Nanobody design against a DUF2922 protein from Marinilactibacillus

The target was a DUF2922 domain-containing protein from Marinilactibacillus, possibly a single domain of it. The site lay where a helix meets neighboring strands and loops, and the binder was a 118-residue nanobody. All structures and outcomes here were computed rather than measured, so every effect on binding is a prediction.

Target sequence: MSTTLELRFKTGEGKSKTLGISQPVMGLDSEVVEAAMQKVVDQNMFEKEGVNLFESIKGARYVTRTVDELFETE

Starting nanobody: EVQLQASGGGLVQPGGSLRLSCAASGIISDGFLMSWYRQAPGKQREVVATIIFGGIRLYQDSVEGRFTISRDMAKNTVYLQMNSLKPEDTAVYFCNAFDLTRGGGDYWGQGTQVTVSS

Numbering runs sequentially along each chain, not by an antibody scheme. Every edit was made in the binder, on the best design so far (the incumbent), and was judged against it.

In the starting model, the binder's CDR2 residues F53, I56 and L58 lay against nonpolar target side chains, including L19, I21, A36, V40 and F46. Binder S35, Y37 and T50 hydrogen-bonded to target Q43, while binder E64 and D106 formed salt bridges with target K48 and K39, respectively.

Round 1 made G103S in CDR3, which was predicted to be harmless but no help. Neither glycine nor serine held a steady contact with the target, so the added hydroxyl had no evident partner there. The starting design remained the incumbent.

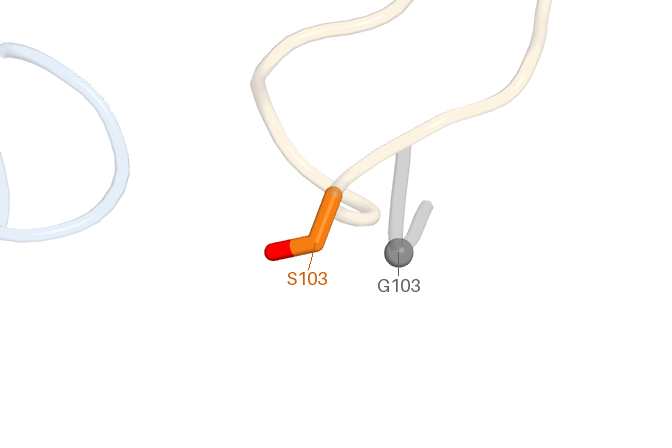
G103S, with the old binder laid onto the new pose and no target residue near enough to draw; close-ups show old side chains in gray, new ones in orange and target residues in blue. Here and below, any dashes link polar atoms that lie close in one sampled model; the text follows the consensus of the predictions, so the two can differ.

Round 2 combined I52F and F53M in CDR2, and the pair was predicted to weaken binding. I52 had only grazed target L19 and V40, whereas F52 settled against both and also reached L7 and I21. M53 kept target I21 but lost A36, and the hydrogen bonds from binder S35 and T50 to target Q43 disappeared. Those losses may have outweighed the fuller packing at 52, though the edits could not be judged separately. Both were dropped.

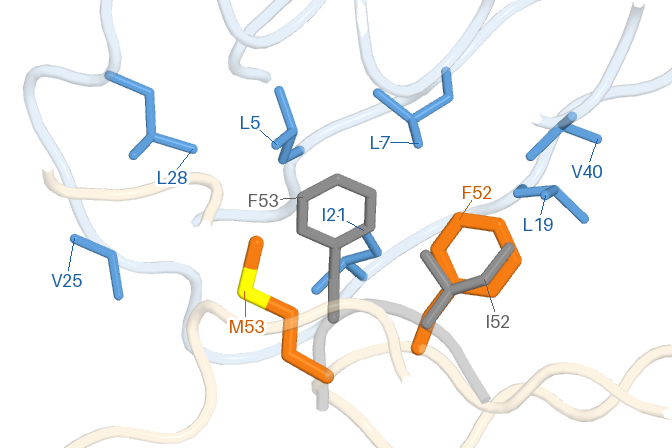
I52F and F53M with target L5, L7, L19, I21, V25, L28 and V40.

Round 3 tried Y59W in CDR2, with no predicted change in binding. Tyrosine and tryptophan each just brushed target F46, so the larger ring found nothing more to cover. Y59 stayed.

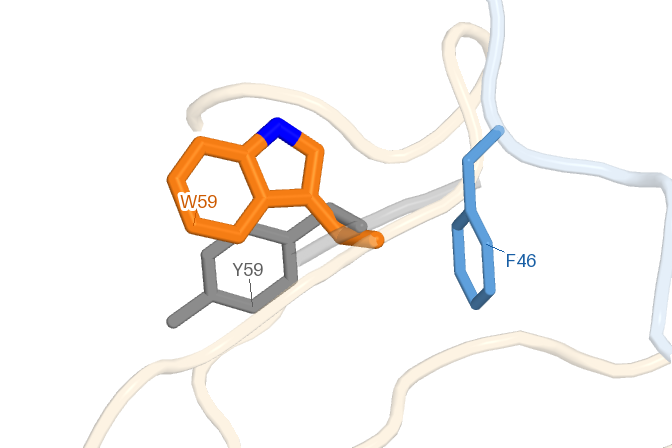
Y59W beside target F46.

Round 4 made G103R, a predicted gain. Like the glycine, the arginine had no steady target contact, so direct contacts did not explain the result. An indirect effect on the CDR3 loop or on overall charge was possible. This design became the incumbent.

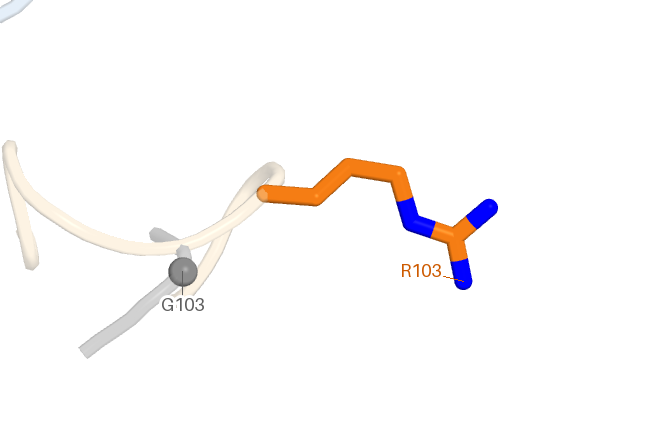
G103R, with the old binder laid onto the new pose and no target residue close enough to show.

Round 5 introduced L58W in CDR2, which made the nanobody far less likely to bind, by the model. L58 had nestled among target L19, V40, F46 and F54, and with tryptophan the binder could no longer be placed reliably. The indole was probably too bulky for a hollow that leucine already filled. L58 was kept.

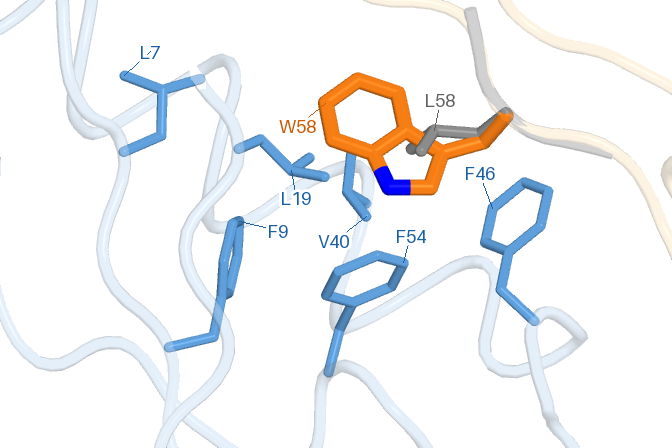
L58W, laid onto the earlier design's pose, with target L7, F9, L19, V40, F46 and F54.

Round 6 tested F53D and gave a large predicted loss. In the incumbent, F53 lay against target L5, L28, V33 and A36, while aspartate merely skimmed I21. A short, charged side chain is poorly suited to such a greasy patch. The wider interface shifted too, separating binder L33 from target A36 and bringing binder D61 near the like-charged target E47. The edit was discarded.

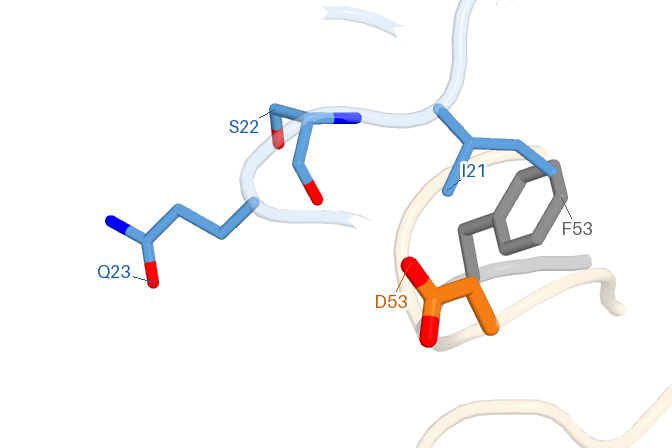
F53D, with the old binder laid onto the new pose, near target I21, S22 and Q23.

Round 7 tried F53L, which was predicted to be harmful. Leucine rested on target I21 and reached none of the ring's former partners. Binder L58 also lost target V40, and binder L100 lost target V32. The loss was milder than with aspartate, suggesting that nonpolar character helped but could not replace the ring's reach and shape. F53 stayed.

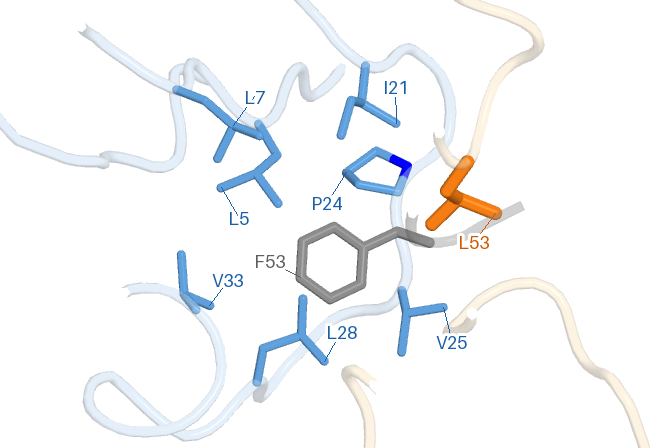
F53L with target L5, L7, I21, P24, V25, L28 and V33.

Round 8 made I52L, and the edit was predicted to strengthen binding. Isoleucine had made only glancing contact with target A36 and V40, whereas leucine sat firmly against V40. Moving the branch one carbon farther from the backbone probably let the side chain meet the helix more closely. L52 joined R103 in the new incumbent.

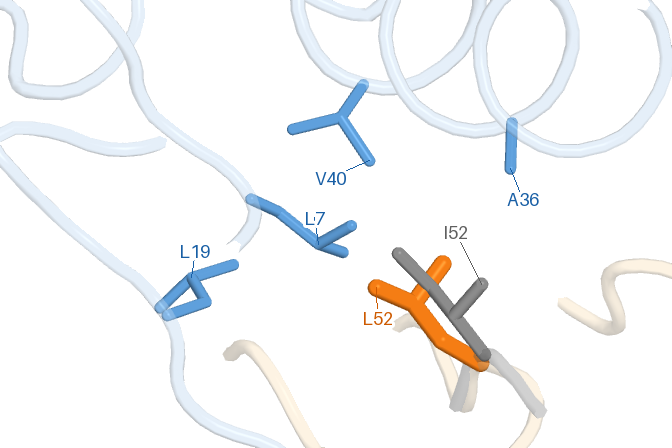
I52L with target L7, L19, A36 and V40.

In round 9, F53Y was predicted to weaken binding sharply. Phenylalanine had covered target I21, L28, V33 and A36; tyrosine kept I21 but otherwise lay against P24. Burying a hydroxyl without a partner is costly, which may explain why the ring left the patch. A new hydrogen bond from binder N96 to target K39 did not rescue the design, and it was set aside.

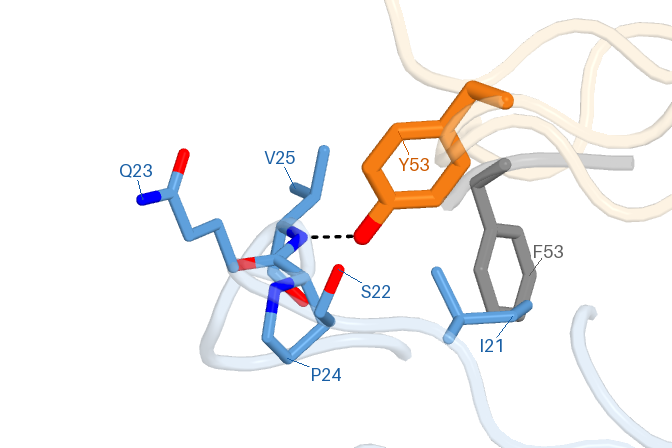
F53Y, with the old binder laid onto the new pose, beside target I21, S22, Q23, P24 and V25.

Round 10 changed CDR3 with L100M, which was predicted to be neutral. Leucine had touched target V32, A35 and A36, and methionine retained only A36. Binder F98 picked up target A35, however, and binder F53 traded target V33 for L5 and L7, so the changes may have balanced out. L100 was retained.

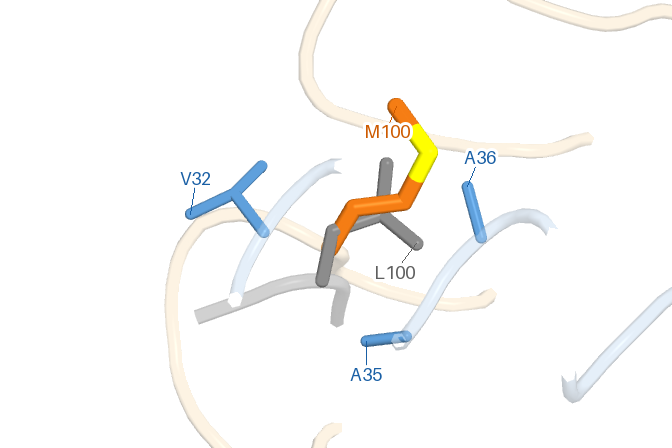
L100M with target V32, A35 and A36.

Round 11 tested F53W, a large predicted loss. Tryptophan kept target I21, L28 and A36 and exchanged V33 for L5, while binder N96 gained a hydrogen bond to target K39. These similar contacts did not account for so large a drop, though the bigger ring may have fitted with strain. The incumbent was unchanged.

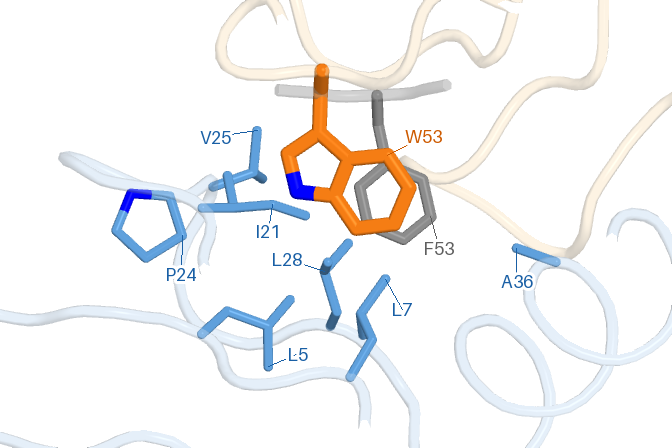
F53W with target L5, L7, I21, P24, V25, L28 and A36.

Round 12 paired L52F in CDR2 with G105S in CDR3, and together they were predicted to be helpful. Where leucine had met only target V40, phenylalanine also reached L7 and A36, spanning strand and helix. Position 105 had no steady target contact before or after. Better filling at 52 was a plausible cause, but neither edit was tested alone. Unlike in round 2, F52 here had F53 beside it. Both edits were carried forward.

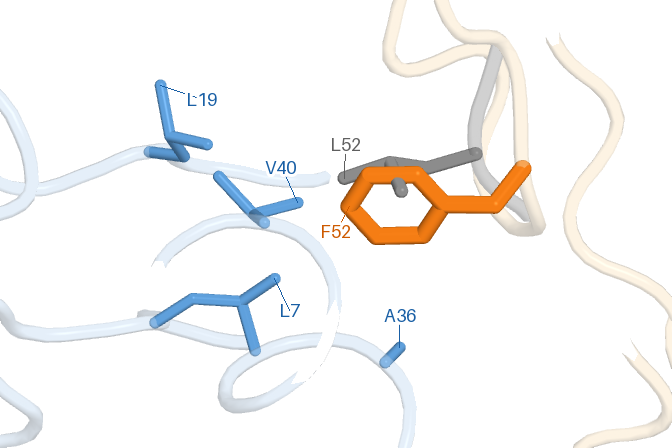
L52F with target L7, L19, A36 and V40.

Round 13 made L58D, which was predicted to be very harmful. The leucine's fit among target L19, V40, F46 and F54 gave way to a model with no dependable binding position. Burying a carboxylate there would likely be costly. Together with round 5, this suggested that the hollow was selective for both size and nonpolar character, and L58 stayed.

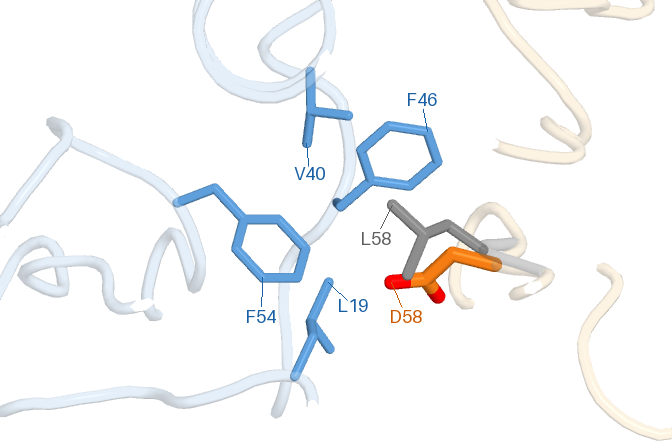
L58D, laid onto the earlier design's pose, with target L19, V40, F46 and F54.

With T50I in CDR2, round 14 produced a design much less likely to bind, by the model. The threonine hydroxyl had hydrogen-bonded to target Q43; isoleucine cannot do so and leaned on target F46 instead. Binder S35 also lost its bond to Q43, and binder L33 lost target A36 and K39. Extra nonpolar contact apparently could not repay leaving the glutamine short of partners. The edit was rejected.

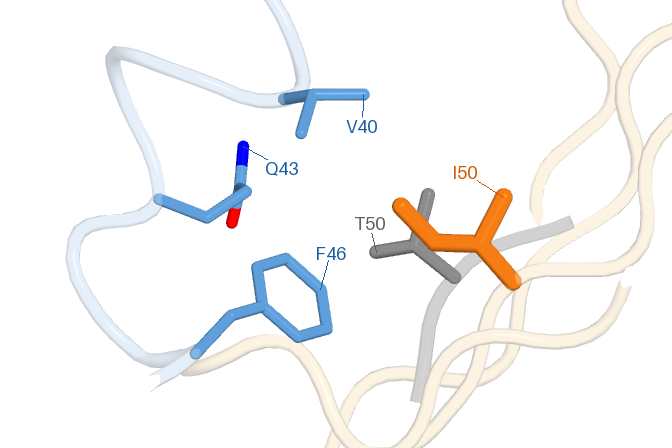
T50I with target V40, Q43 and F46.

Round 15 tried S35R in CDR1 and brought a heavy predicted loss. Serine had hydrogen-bonded to target Q43, and with arginine the model found no convincing arrangement of the complex. The long side chain probably lacked room, and its positive charge would have been near target K39. S35 was kept.

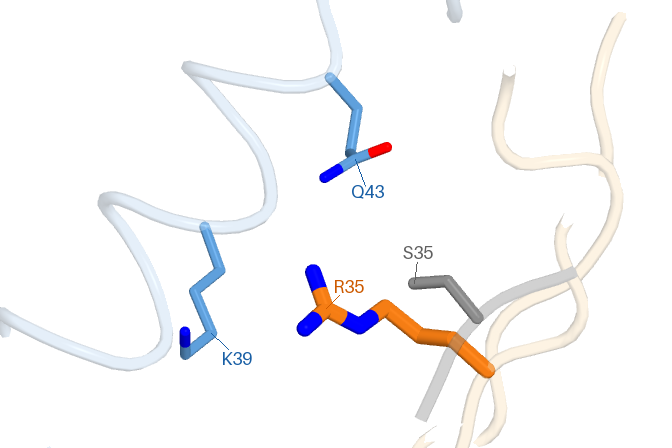
S35R with target K39 and Q43.

Round 16 combined F53Y and L58I, which were predicted to weaken binding greatly. Y53 left target I21, L28, V33 and A36 for V25, while I58 kept target L19, F46 and F54 but lost V40. Since F53Y alone had caused a large predicted loss in round 9, it may have been enough here, leaving the effect of L58I unknown. Neither was adopted.

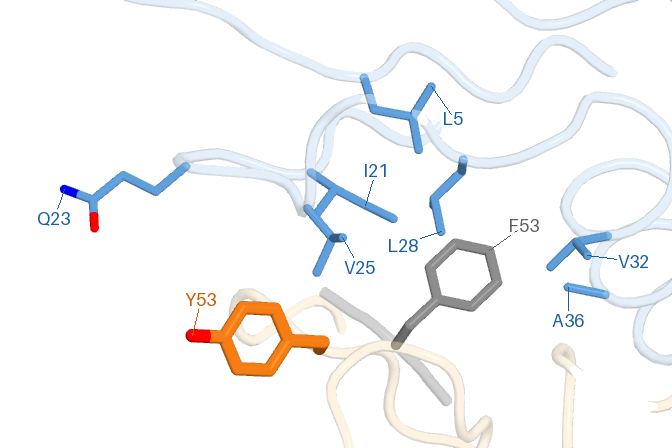
F53Y with target L5, I21, Q23, V25, L28, V32 and A36.

Round 17 made F98Y in CDR3, and predicted binding weakened. Both rings lay against target K39, so the contacts offered no clear explanation. The added hydroxyl may have given up water without gaining a partner. F98 stayed.

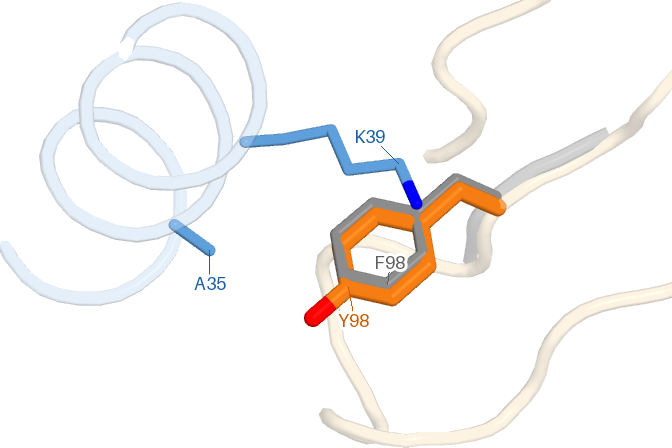
F98Y with target A35 and K39.

Round 18 introduced D30H in CDR1, which was predicted to be strongly harmful. D30 had no steady target contact in the incumbent, and histidine only brushed target V25. The notable changes lay elsewhere, as binder F52 lost target A36 and binder F53 lost target V33 and A36. The edit may have disturbed how the neighboring CDR2 sat on the helix, and it was dropped.

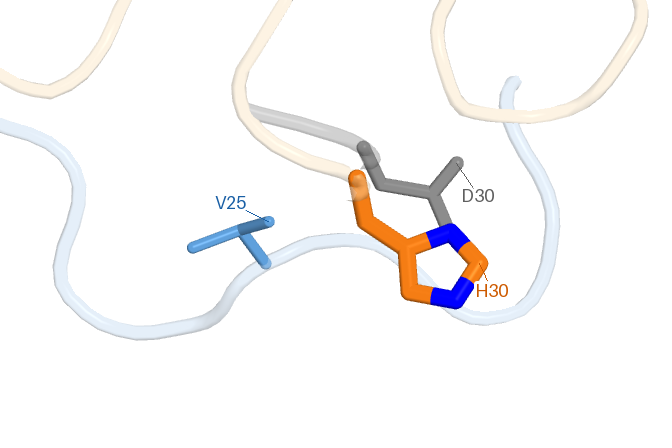
D30H, with the old binder laid onto the new pose, near target V25.

The best design overall came from round 12 and differed from the start by I52F, G103R and G105S. Its interface was modeled with confidence, and it was predicted to be far more likely to bind than the starting nanobody.

Final nanobody: EVQLQASGGGLVQPGGSLRLSCAASGIISDGFLMSWYRQAPGKQREVVATIFFGGIRLYQDSVEGRFTISRDMAKNTVYLQMNSLKPEDTAVYFCNAFDLTRRGSDYWGQGTQVTVSS

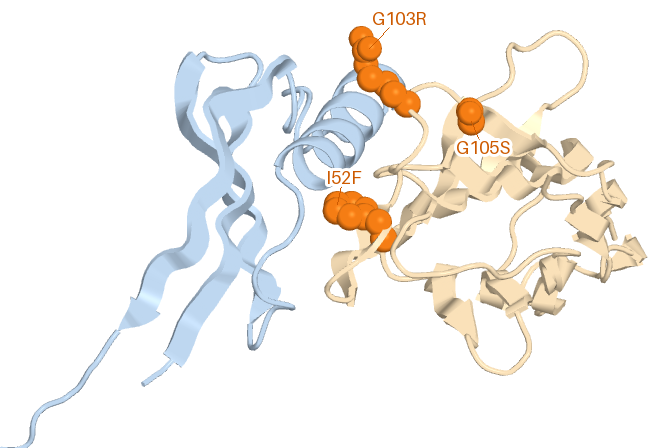
The final complex, with the target in pale blue, the binder in pale orange and the side chains that differ from the start as orange spheres.

For this target, the predictions favor a closely fitted nonpolar CDR2. They favor phenylalanine at binder position 53, against target I21, L28, V33 and A36, where smaller, larger and more polar replacements all fared worse. At binder 52, leucine improved on isoleucine, and the best design had phenylalanine reaching target L7, A36 and V40. At binder 58, they favor leucine among target L19, V40, F46 and F54, and argue against a bulky ring or a charge.

Beside that surface, the predictions favor small hydroxyl side chains at binder 35 and 50, which join binder Y37 in hydrogen-bonding to target Q43. Crowding this group or removing a hydroxyl is best avoided. They prefer phenylalanine to tyrosine at binder 98, against target K39, and the salt bridges from binder D106 and E64 to target K39 and K48 persisted, though they were never tested. Binder 59 and 100 tolerated the conservative edits tried. Away from steady contact, the predictions favor arginine at binder 103 and aspartate over histidine at binder 30, so such positions should not be assumed free to change.